The target is a Peptidase S24/S26A/S26B/S26C domain-containing protein from Pseudomonadota, and the site on it is a demanding one. It is built mostly from loops, and it mixes acids, lysines and polar side chains with glycine, alanine and a single tyrosine. Such a surface offers little grease to bury, so a binder has to pair charges, satisfy hydrogen bonds and find the few flat spots where a side chain can lie. The binder here is a nanobody, altered step by step. Everything said below about structure or binding is the expectation of a prediction model, not a measurement, and real binding may differ.

The target sequence: MINVGSDHVLIDRMLVAEPSRTVIISIKGDSMMDAGLIDGDNIVVKREEIYKSGDIVVAIVDGDFTVKYLAKDAQGFYLKPGNQAYDDIRAKQEMKIFGLVTGSFRVY

The starting nanobody: EVQLVESGGGLVQTGDSLRLSCAASGSISSNDTVAWFRQAPGKQRELVARVSSDGSTKYADFAKVRFTISRDTAKQTVYLQMSSLRPEDTAVYYCAVINRYYSYWGQGTQVTVSS

Predicted structure:
Amino acid sequence: MINVGSDHVLIDRMLVAEPSRTVIISIKGDSMMDAGLIDGDNIVVKREEIYKSGDIVVAIVDGDFTVKYLAKDAQGFYLKPGNQAYDDIRAKQEMKIFGLVTGSFRVY
Amino acid sequence: EVQLVESGGGLVQTGDSLRLSCAASGSISSNDTVAWFRQAPGKQRELVARVSSDGSTKYADFAKVRFTISRDTAKQTVYLQMSSLRPEDTAVYYCAVINRYYSYWGQGTQVTVSS
């Protein structure tokens, strides 16, 4: 058992295996509904060195943070929403991946 | 918030034309994306056509020749002109408005194409 900031909440190991590389982010909007992520959810984001197609990532595209699937085609990596209402996203200038989404939780 | 109401659906015959309308009761920004989707019984909802904020259009393969999406910003209305209708086009047609964070949907209008 390891303390992650409180004596009374110990489900933390399922969600945050590596605290030094992990942050919690609240999401806004409905672009990842098909992944089960809704407006206001908290996502667990782990910084990694390598990301692959199919990962749910937090990315920075032309200066803006977004949560999407990472996808790849002949032209390279791009971001794919988990909601058919939205178009795929390709950076005009730059795309950086902030981290891998490894879990989520919802507070009512 | 944007409320959307589709109209113009109905029962038509193969080969007919039909124009769907989507009236918005809130503000649609010229920067929002507007789109039509359809859902046939037992099928997943699929894109028919969209107009992005920069004016560019995208059509599903089945719609590229036969359907035209347009918008009238003065009337806050989105249209889908459908021609050469076939039984495979039978579905509930939904209007959508998509901004940076949220998608808004109408209740749908039924289009039924008989042989």
């Amino acid at each position: 058992m390891i303390n992650v900031g409180s004596d009374h909440v110990l489900i933390d190991r399922m969600l945050v295996a590596e605290p030094s590389r992990t942050v919690i982010i609240s999401i806004k909007g409905d672009s990842m509904m098909d992944a089960g992520l809704i407006d206001g959810d908290n996502i667990v984001v782990k910084r990694e060195e390598i990301y692959k197609s199919g990962d749910i990532v937090v990315a920075i595209v032309d200066g803006d943070f977004t949560v999407k699937y990472l996808a790849k085609d002949a032209q390279g990596f791009y971001l794919k929403p988990g909601n058919q209402a939205y178009d795929d996203i390709r950076a005009k200038q730059e795309m950086k991946i902030f981290g891998l989404v490894t879990g989520s939780f919802r507070v009512y | 918030e944007v409320q959307l109401v589709e109209s113009g659906g109905g029962l038509v015959q193969t080969g007919d034309s039909l124009r769907l309308s989507c009236a918005a009761s809130g503000s649609i920004s010229s920067n929002d994306t507007v789109a039509w989707f359809r859902q046939a019984p037992g099928k997943q909802r699929e894109l028919v056509a969209r107009v992005s904020s920069d004016g560019s259009t995208k059509y599903a393969d089945f719609a590229k020749v036969r359907f035209t999406i347009s918008r009238d910003t003065a009337k806050q209305t989105v249209y889908l002109q459908m021609s050469s209708l076939r039984p495979e086009d039978t579905a509930v047609y939904y209007c959508a408005v998509i901004n940076r964070y949220y998608s808004y949907w109408g209740q749908g209008t039924q289009v039924t194409v008989s042989s």

Numbers simply count along each chain, not by an antibody scheme. On the target, the site comprises K28, G29, D30, S31, D39, K80, N83, Q84, A85, Y86 and D87. In the starting model, the binder's R50 forms a salt bridge with target D87, while its third loop, from I98 to S103, lies across K28, G29, D30, D39, A85 and Y86. Each variant below is compared with the parent, the best design up to that point.

The first variant carries Y101M + Y102E. In the parent, Y101 packs on the target's K28 and G29 and shares backbone hydrogen bonds with D30 and Y86. Y102 packs on K28, G29 and D39, and also hydrogen-bonds to D39. Carrying Y101M + Y102E, the binder is predicted to be greatly impaired in binding. The model no longer places either new residue with confidence. Neither replacement has an aromatic ring, which may be what this surface misses.

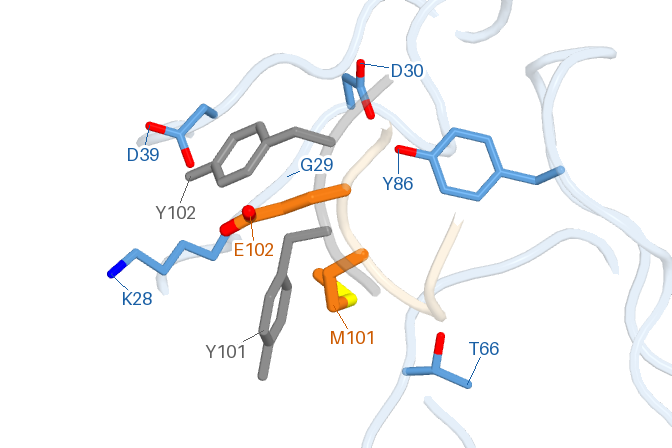
Close-up of Y101M + Y102E, with the old side chains gray, the new ones orange and the target's residues, among them K28, D30 and D39, blue. The close-ups each come from a single predicted structure, whose polar contacts are dashed; the description keeps to bonds found in a majority of the models.

Next comes R50K + N99D + Y102W. R50 bonds to the backbone of target Q84 and pairs with D87, N99 only grazes Y86, and Y102 has the contacts just described. As for R50K + N99D + Y102W, the binder is expected to end up binding about as well as before. K50 keeps the salt bridge to D87, and W102 packs on G29, D30 and D39, though without the side-chain hydrogen bond to D39. Probably the preserved charge and aromatic ring make up for what is lost.

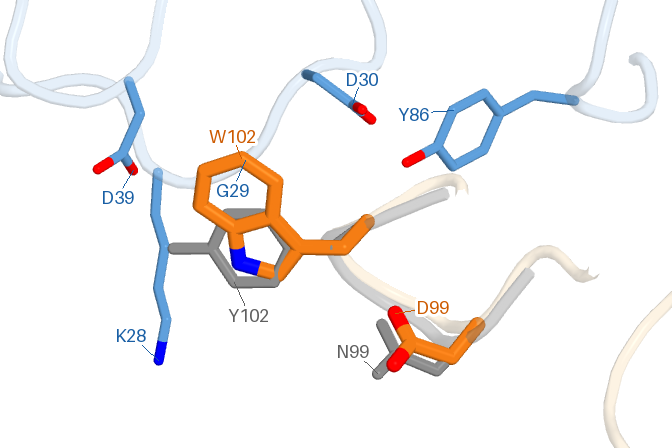
Close-up of N99D + Y102W near the target's G29, D30, D39 and Y86.

The same parent then takes R50N + Y102R, which again changes the partner of target D87 and the ring resting by G29 and D39. For the binder carrying R50N + Y102R, the association with the target is predicted to be strongly disfavored relative to the parent. Neither residue settles into a trusted position. Asparagine has no charge to offer D87, and arginine has no ring, so either change could contribute.

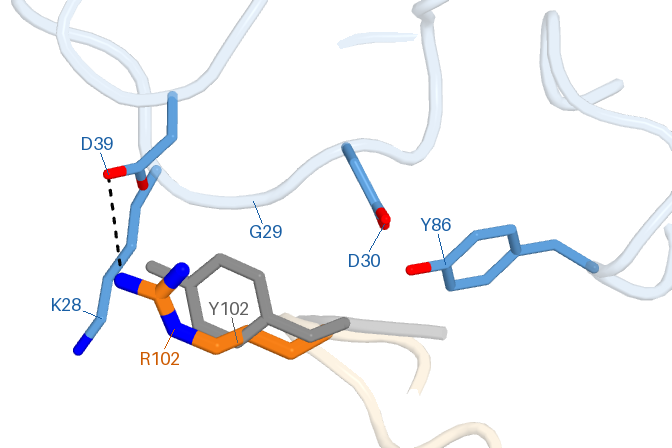
Close-up of Y102R near the target's K28, G29, D30 and D39.

Now D32N + I98P + S103T. D32 has no lasting contact with the target, I98 packs on A85 and Y86, and S103 hydrogen-bonds to D30 and Y86. Carrying D32N + I98P + S103T, the binder is predicted to be improved in binding, so all three mutations join the parent. P98 still covers A85 and Y86, and T103 keeps its bonds to D30 but not the one to Y86. Elsewhere, the binder's T33 gains a hydrogen bond to D87 and L47 packs on Q84. These gains may help, but nothing isolates any one mutation.

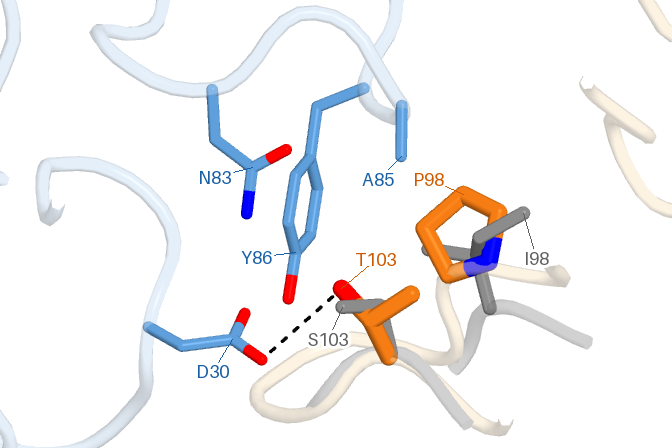
Close-up of I98P + S103T beside the target's D30, N83, A85 and Y86.

A35I + P98M follows. A35 sits close to target A85 with little real contact, while P98 packs on A85 and Y86. As for A35I + P98M, the binder is expected to end up binding much worse. The model loses its confident placement of both residues. Isoleucine is much bulkier than alanine, so crowding is one possible cause.

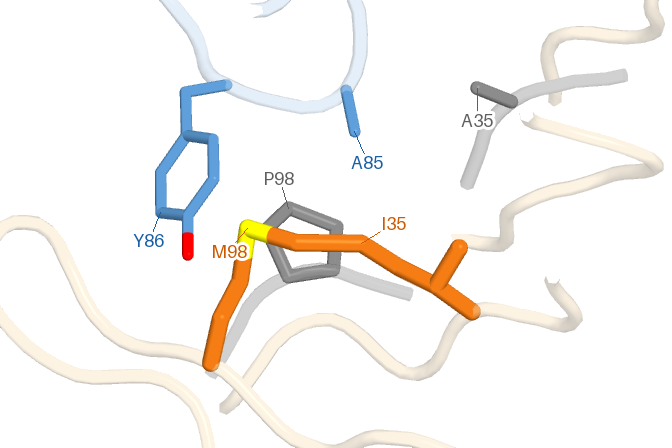
Close-up of A35I + P98M near the target's A85 and Y86.

P98L + Y101F + T103S works entirely within the third loop. P98 covers A85 and Y86, Y101 packs on K28 and bonds through its backbone to D30 and Y86, and T103 bonds to D30. For the binder carrying P98L + Y101F + T103S, the association is predicted to be strongly disfavored relative to the parent. None of the three is confidently placed. The contacts don't explain this well: the changes are modest, and serine at 103 was already present in the starting design.

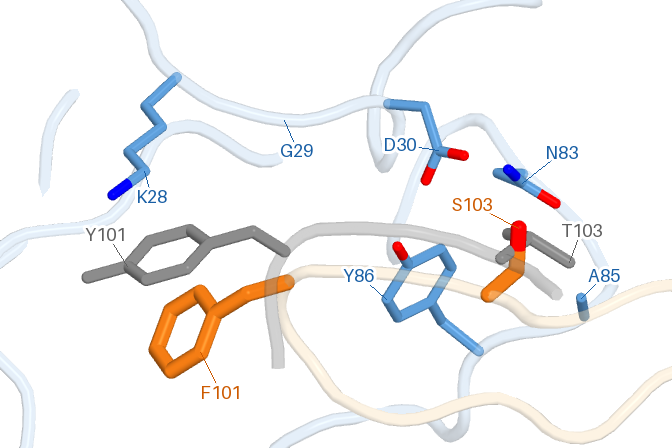
Close-up of Y101F + T103S, the variant laid onto the earlier design's pose, with the target's K28, D30 and Y86 among the residues drawn.

A35T + P98Y + T103I touches the tight spot by A85, the proline over A85 and Y86, and the threonine bonded to D30. Carrying A35T + P98Y + T103I, the binder is predicted to be greatly impaired in binding, with all three residues left in uncertain positions. Isoleucine has no hydroxyl to offer D30, which may be part of the trouble.

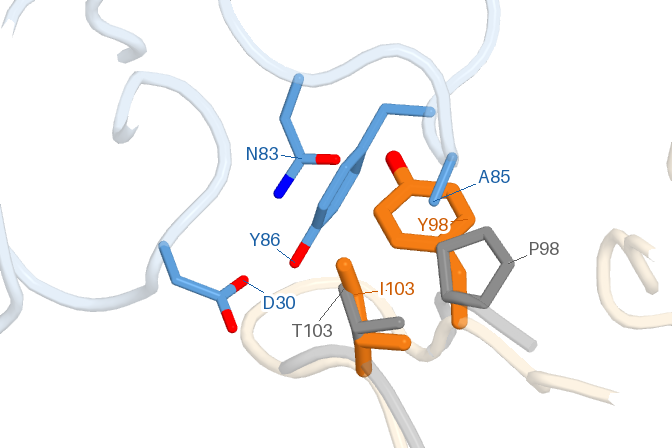
Close-up of P98Y + T103I near the target's D30, N83, A85 and Y86.

T33N + R50F alters two residues that meet target D87: T33 by a hydrogen bond and packing, R50 by a salt bridge. R50 also bonds to the backbone of Q84 and packs on A85 and Y86. As for T33N + R50F, the binder is expected to end up binding much worse, and neither new side chain is reliably placed. Phenylalanine cannot pair with the acid, a likely contributor.

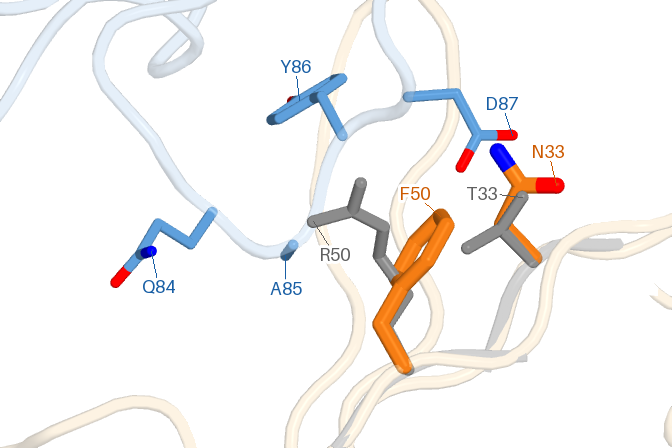
Close-up of T33N + R50F, the variant laid onto the earlier design's pose, near the target's Q84, A85, Y86 and D87.

S52T + Y101F + T103S adds a new position. S52 hydrogen-bonds to target D87, while Y101 and T103 hold K28, D30 and Y86 as before. For the binder carrying S52T + Y101F + T103S, the association is predicted to be strongly disfavored relative to the parent. The modelled contacts become unreliable at all three positions. Threonine and serine both keep a hydroxyl, so lost polarity there is no obvious explanation.

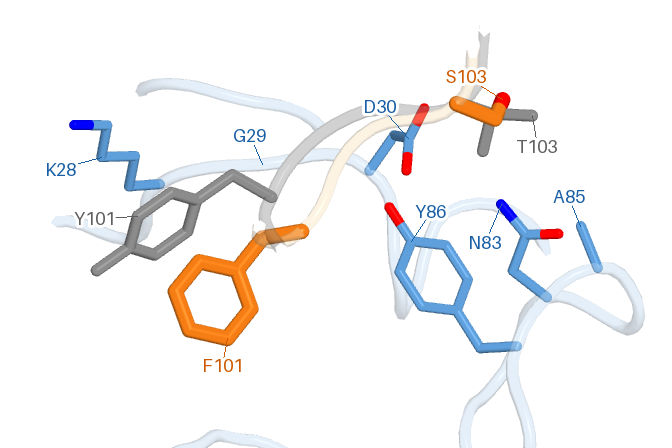
Close-up of Y101F + T103S, the variant laid onto the earlier design's pose, beside the target's K28, G29, D30 and Y86.

R50F + Y102S replaces the arginine paired with D87 and the tyrosine that packs on G29 and D39 and hydrogen-bonds to D39. Carrying R50F + Y102S, the binder is predicted to be greatly impaired in binding, and neither residue keeps a dependable contact. The pair removes a positive charge at one end and an aromatic ring at the other, and the model cannot say which matters more.

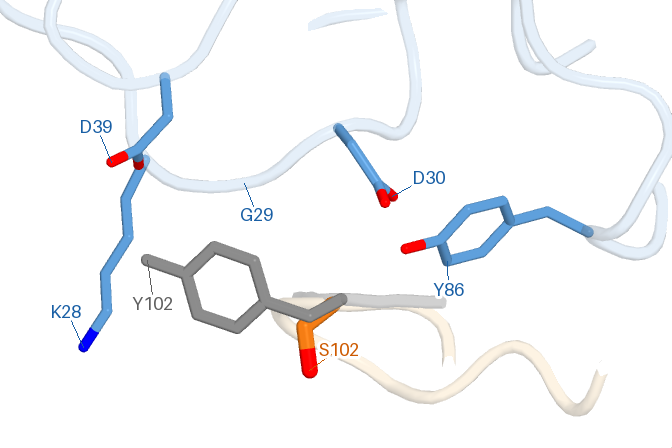
Close-up of Y102S, the variant laid onto the earlier design's pose, near the target's K28, G29, D30 and D39.

V34P + Y101F + T103S includes a residue, V34, with no steady contact to the target, alongside the two that reach K28, D30 and Y86. As for V34P + Y101F + T103S, the binder is expected to end up binding much worse. Again the model is unsure where the changed residues sit. The parent's contacts give no clear reason, particularly for V34.

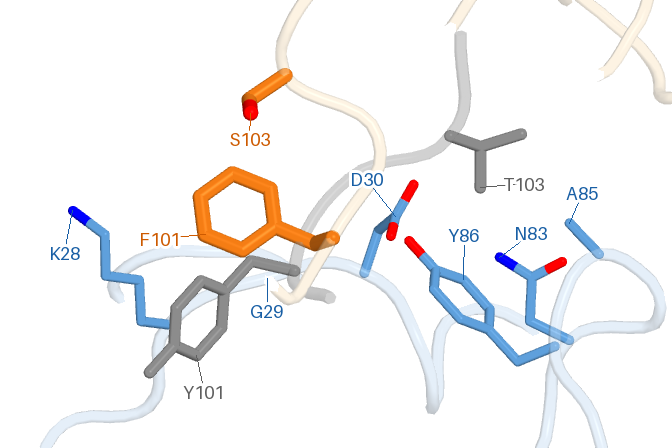
Close-up of Y101F + T103S with the target's K28, D30, N83 and Y86 among the residues drawn.

S52P + K58E swaps the serine bonded to D87 and a lysine lying near the target's K80, like charge facing like. For the binder carrying S52P + K58E, the association is predicted to be disfavored relative to the parent. P52 packs on D87, but E58 finds no lasting partner, and the binder's R50 loses its packing on A85 and Y86. That loss may account for some of the decline.

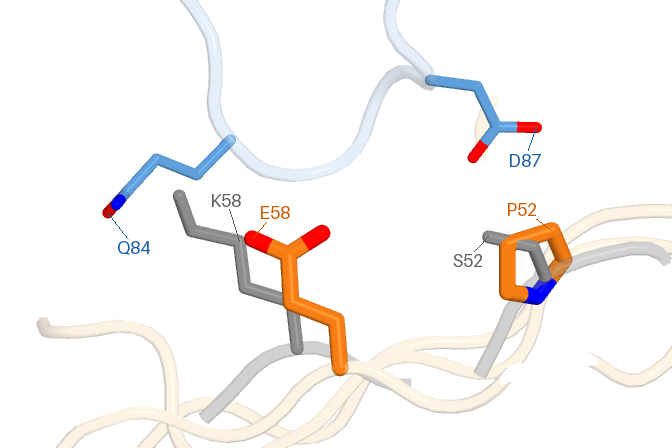
Close-up of S52P + K58E near the target's Q84 and D87.

P98I + R100Q + Y101F restores the starting isoleucine over A85 and Y86, changes an arginine that now only brushes Y86, and alters the tyrosine packed on K28. Carrying P98I + R100Q + Y101F, the binder is predicted to be greatly impaired in binding. No changed residue has a trustworthy position, and the contacts don't show why the drop is so large.

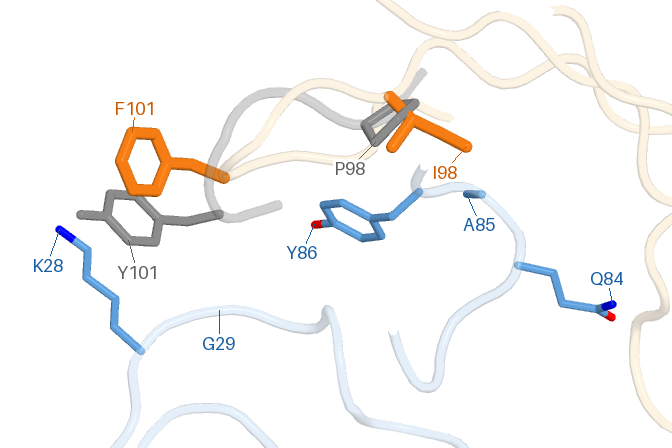
Close-up of P98I + Y101F, the variant laid onto the earlier design's pose, with the target's K28, G29, A85 and Y86 among the residues drawn.

S52G + Y101A + Y102P strips the serine bonded to D87 and both tyrosines that lie along K28, G29 and D39. As for S52G + Y101A + Y102P, the binder is expected to end up binding much worse, with the new contacts left undefined. Two aromatic rings disappear at once, probably too much packing to give up.

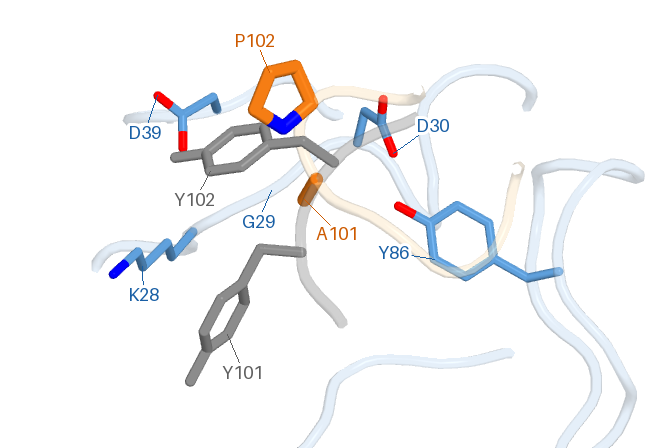
Close-up of Y101A + Y102P, the variant laid onto the earlier design's pose, near the target's K28, G29, D30 and D39.

T33P + N99V pairs a threonine that bonds to and packs on D87 with an asparagine that has no steady target contact. For the binder carrying T33P + N99V, the association is predicted to be favored over the parent, and both mutations are carried forward. P33 still packs on D87 but gives up the hydrogen bond, and V99 touches nothing lasting. The contacts therefore don't explain the gain.

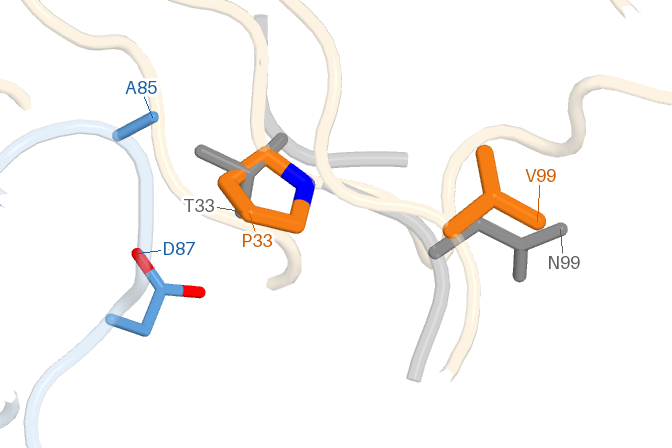
Close-up of T33P + N99V near the target's A85 and D87.

R50K + S52A returns to the D87 corner, where R50 forms its salt bridge and S52 its hydrogen bond. Carrying R50K + S52A, the binder is predicted to be essentially unchanged in binding, and the parent stays as it is. K50 bonds to the backbone of Q84 and Y86, while A52 merely skims D87. Keeping a positive charge at 50 may offset the loss of the serine's hydroxyl.

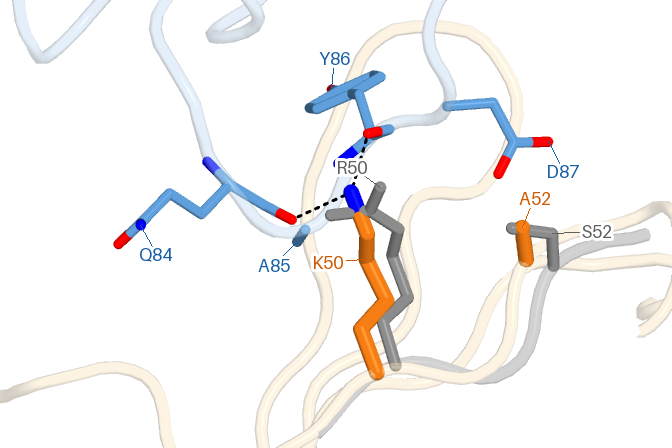
Close-up of R50K + S52A near the target's Q84, A85, Y86 and D87.

S52H + K58L changes the same serine and the lysine near K80. As for S52H + K58L, the binder is expected to end up binding worse. H52 both hydrogen-bonds to and packs on D87, yet L58 has no steady contact. The extra touch on D87 evidently does not suffice, and the contacts don't say why.

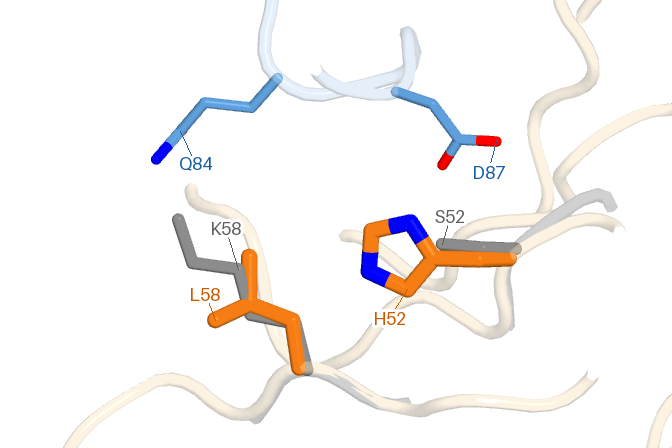
Close-up of S52H + K58L near the target's Q84 and D87.

The best design is therefore the parent carrying D32N, I98P, S103T, T33P and N99V, predicted to bind far better than the start, through an interface modelled with moderate confidence.

The best design's sequence: EVQLVESGGGLVQTGDSLRLSCAASGSISSNNPVAWFRQAPGKQRELVARVSSDGSTKYADFAKVRFTISRDTAKQTVYLQMSSLRPEDTAVYYCAVPVRYYTYWGQGTQVTVSS

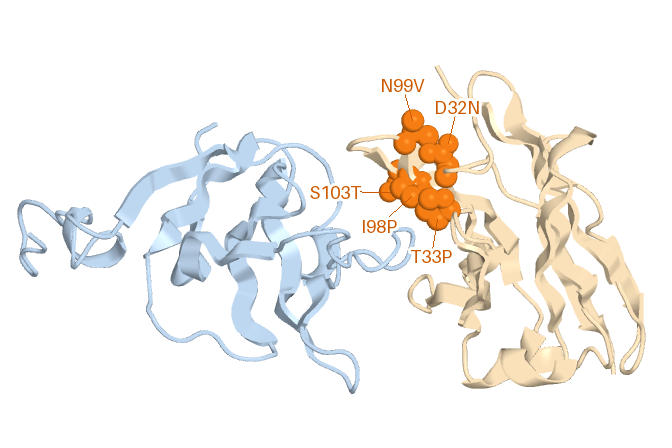
The whole final complex, with the target pale blue, the binder pale orange and the side chains that differ from the start shown as orange spheres.

What do the predictions favor against this target? First, a positive charge at binder position 50, facing D87: lysine holds level in both its trials, whereas asparagine and phenylalanine appear only in variants that fall far behind. Second, an aromatic ring at 102, over G29 and D39: tryptophan is tolerated, while glutamate, arginine, serine and proline all come with large losses. Keep tyrosine at 101 too, since every variant that changes it does much worse, though always with other mutations alongside.

At 98, a compact proline over A85 and Y86 belongs to the best design, and at 103 a small hydroxyl side chain suits D30. At 35, by A85, the safe choice is to stay small. Proline at 33 and valine at 99 arrive together, so their credit is shared. Position 52 seems to need no hydrogen bond to D87, since alanine holds level beside R50K. Removing the lysine at 58 to relieve its like charge near K80 brings no predicted benefit, though it was only tried with changes at 52. Above all, avoid giving up the charge at 50 or the ring at 102.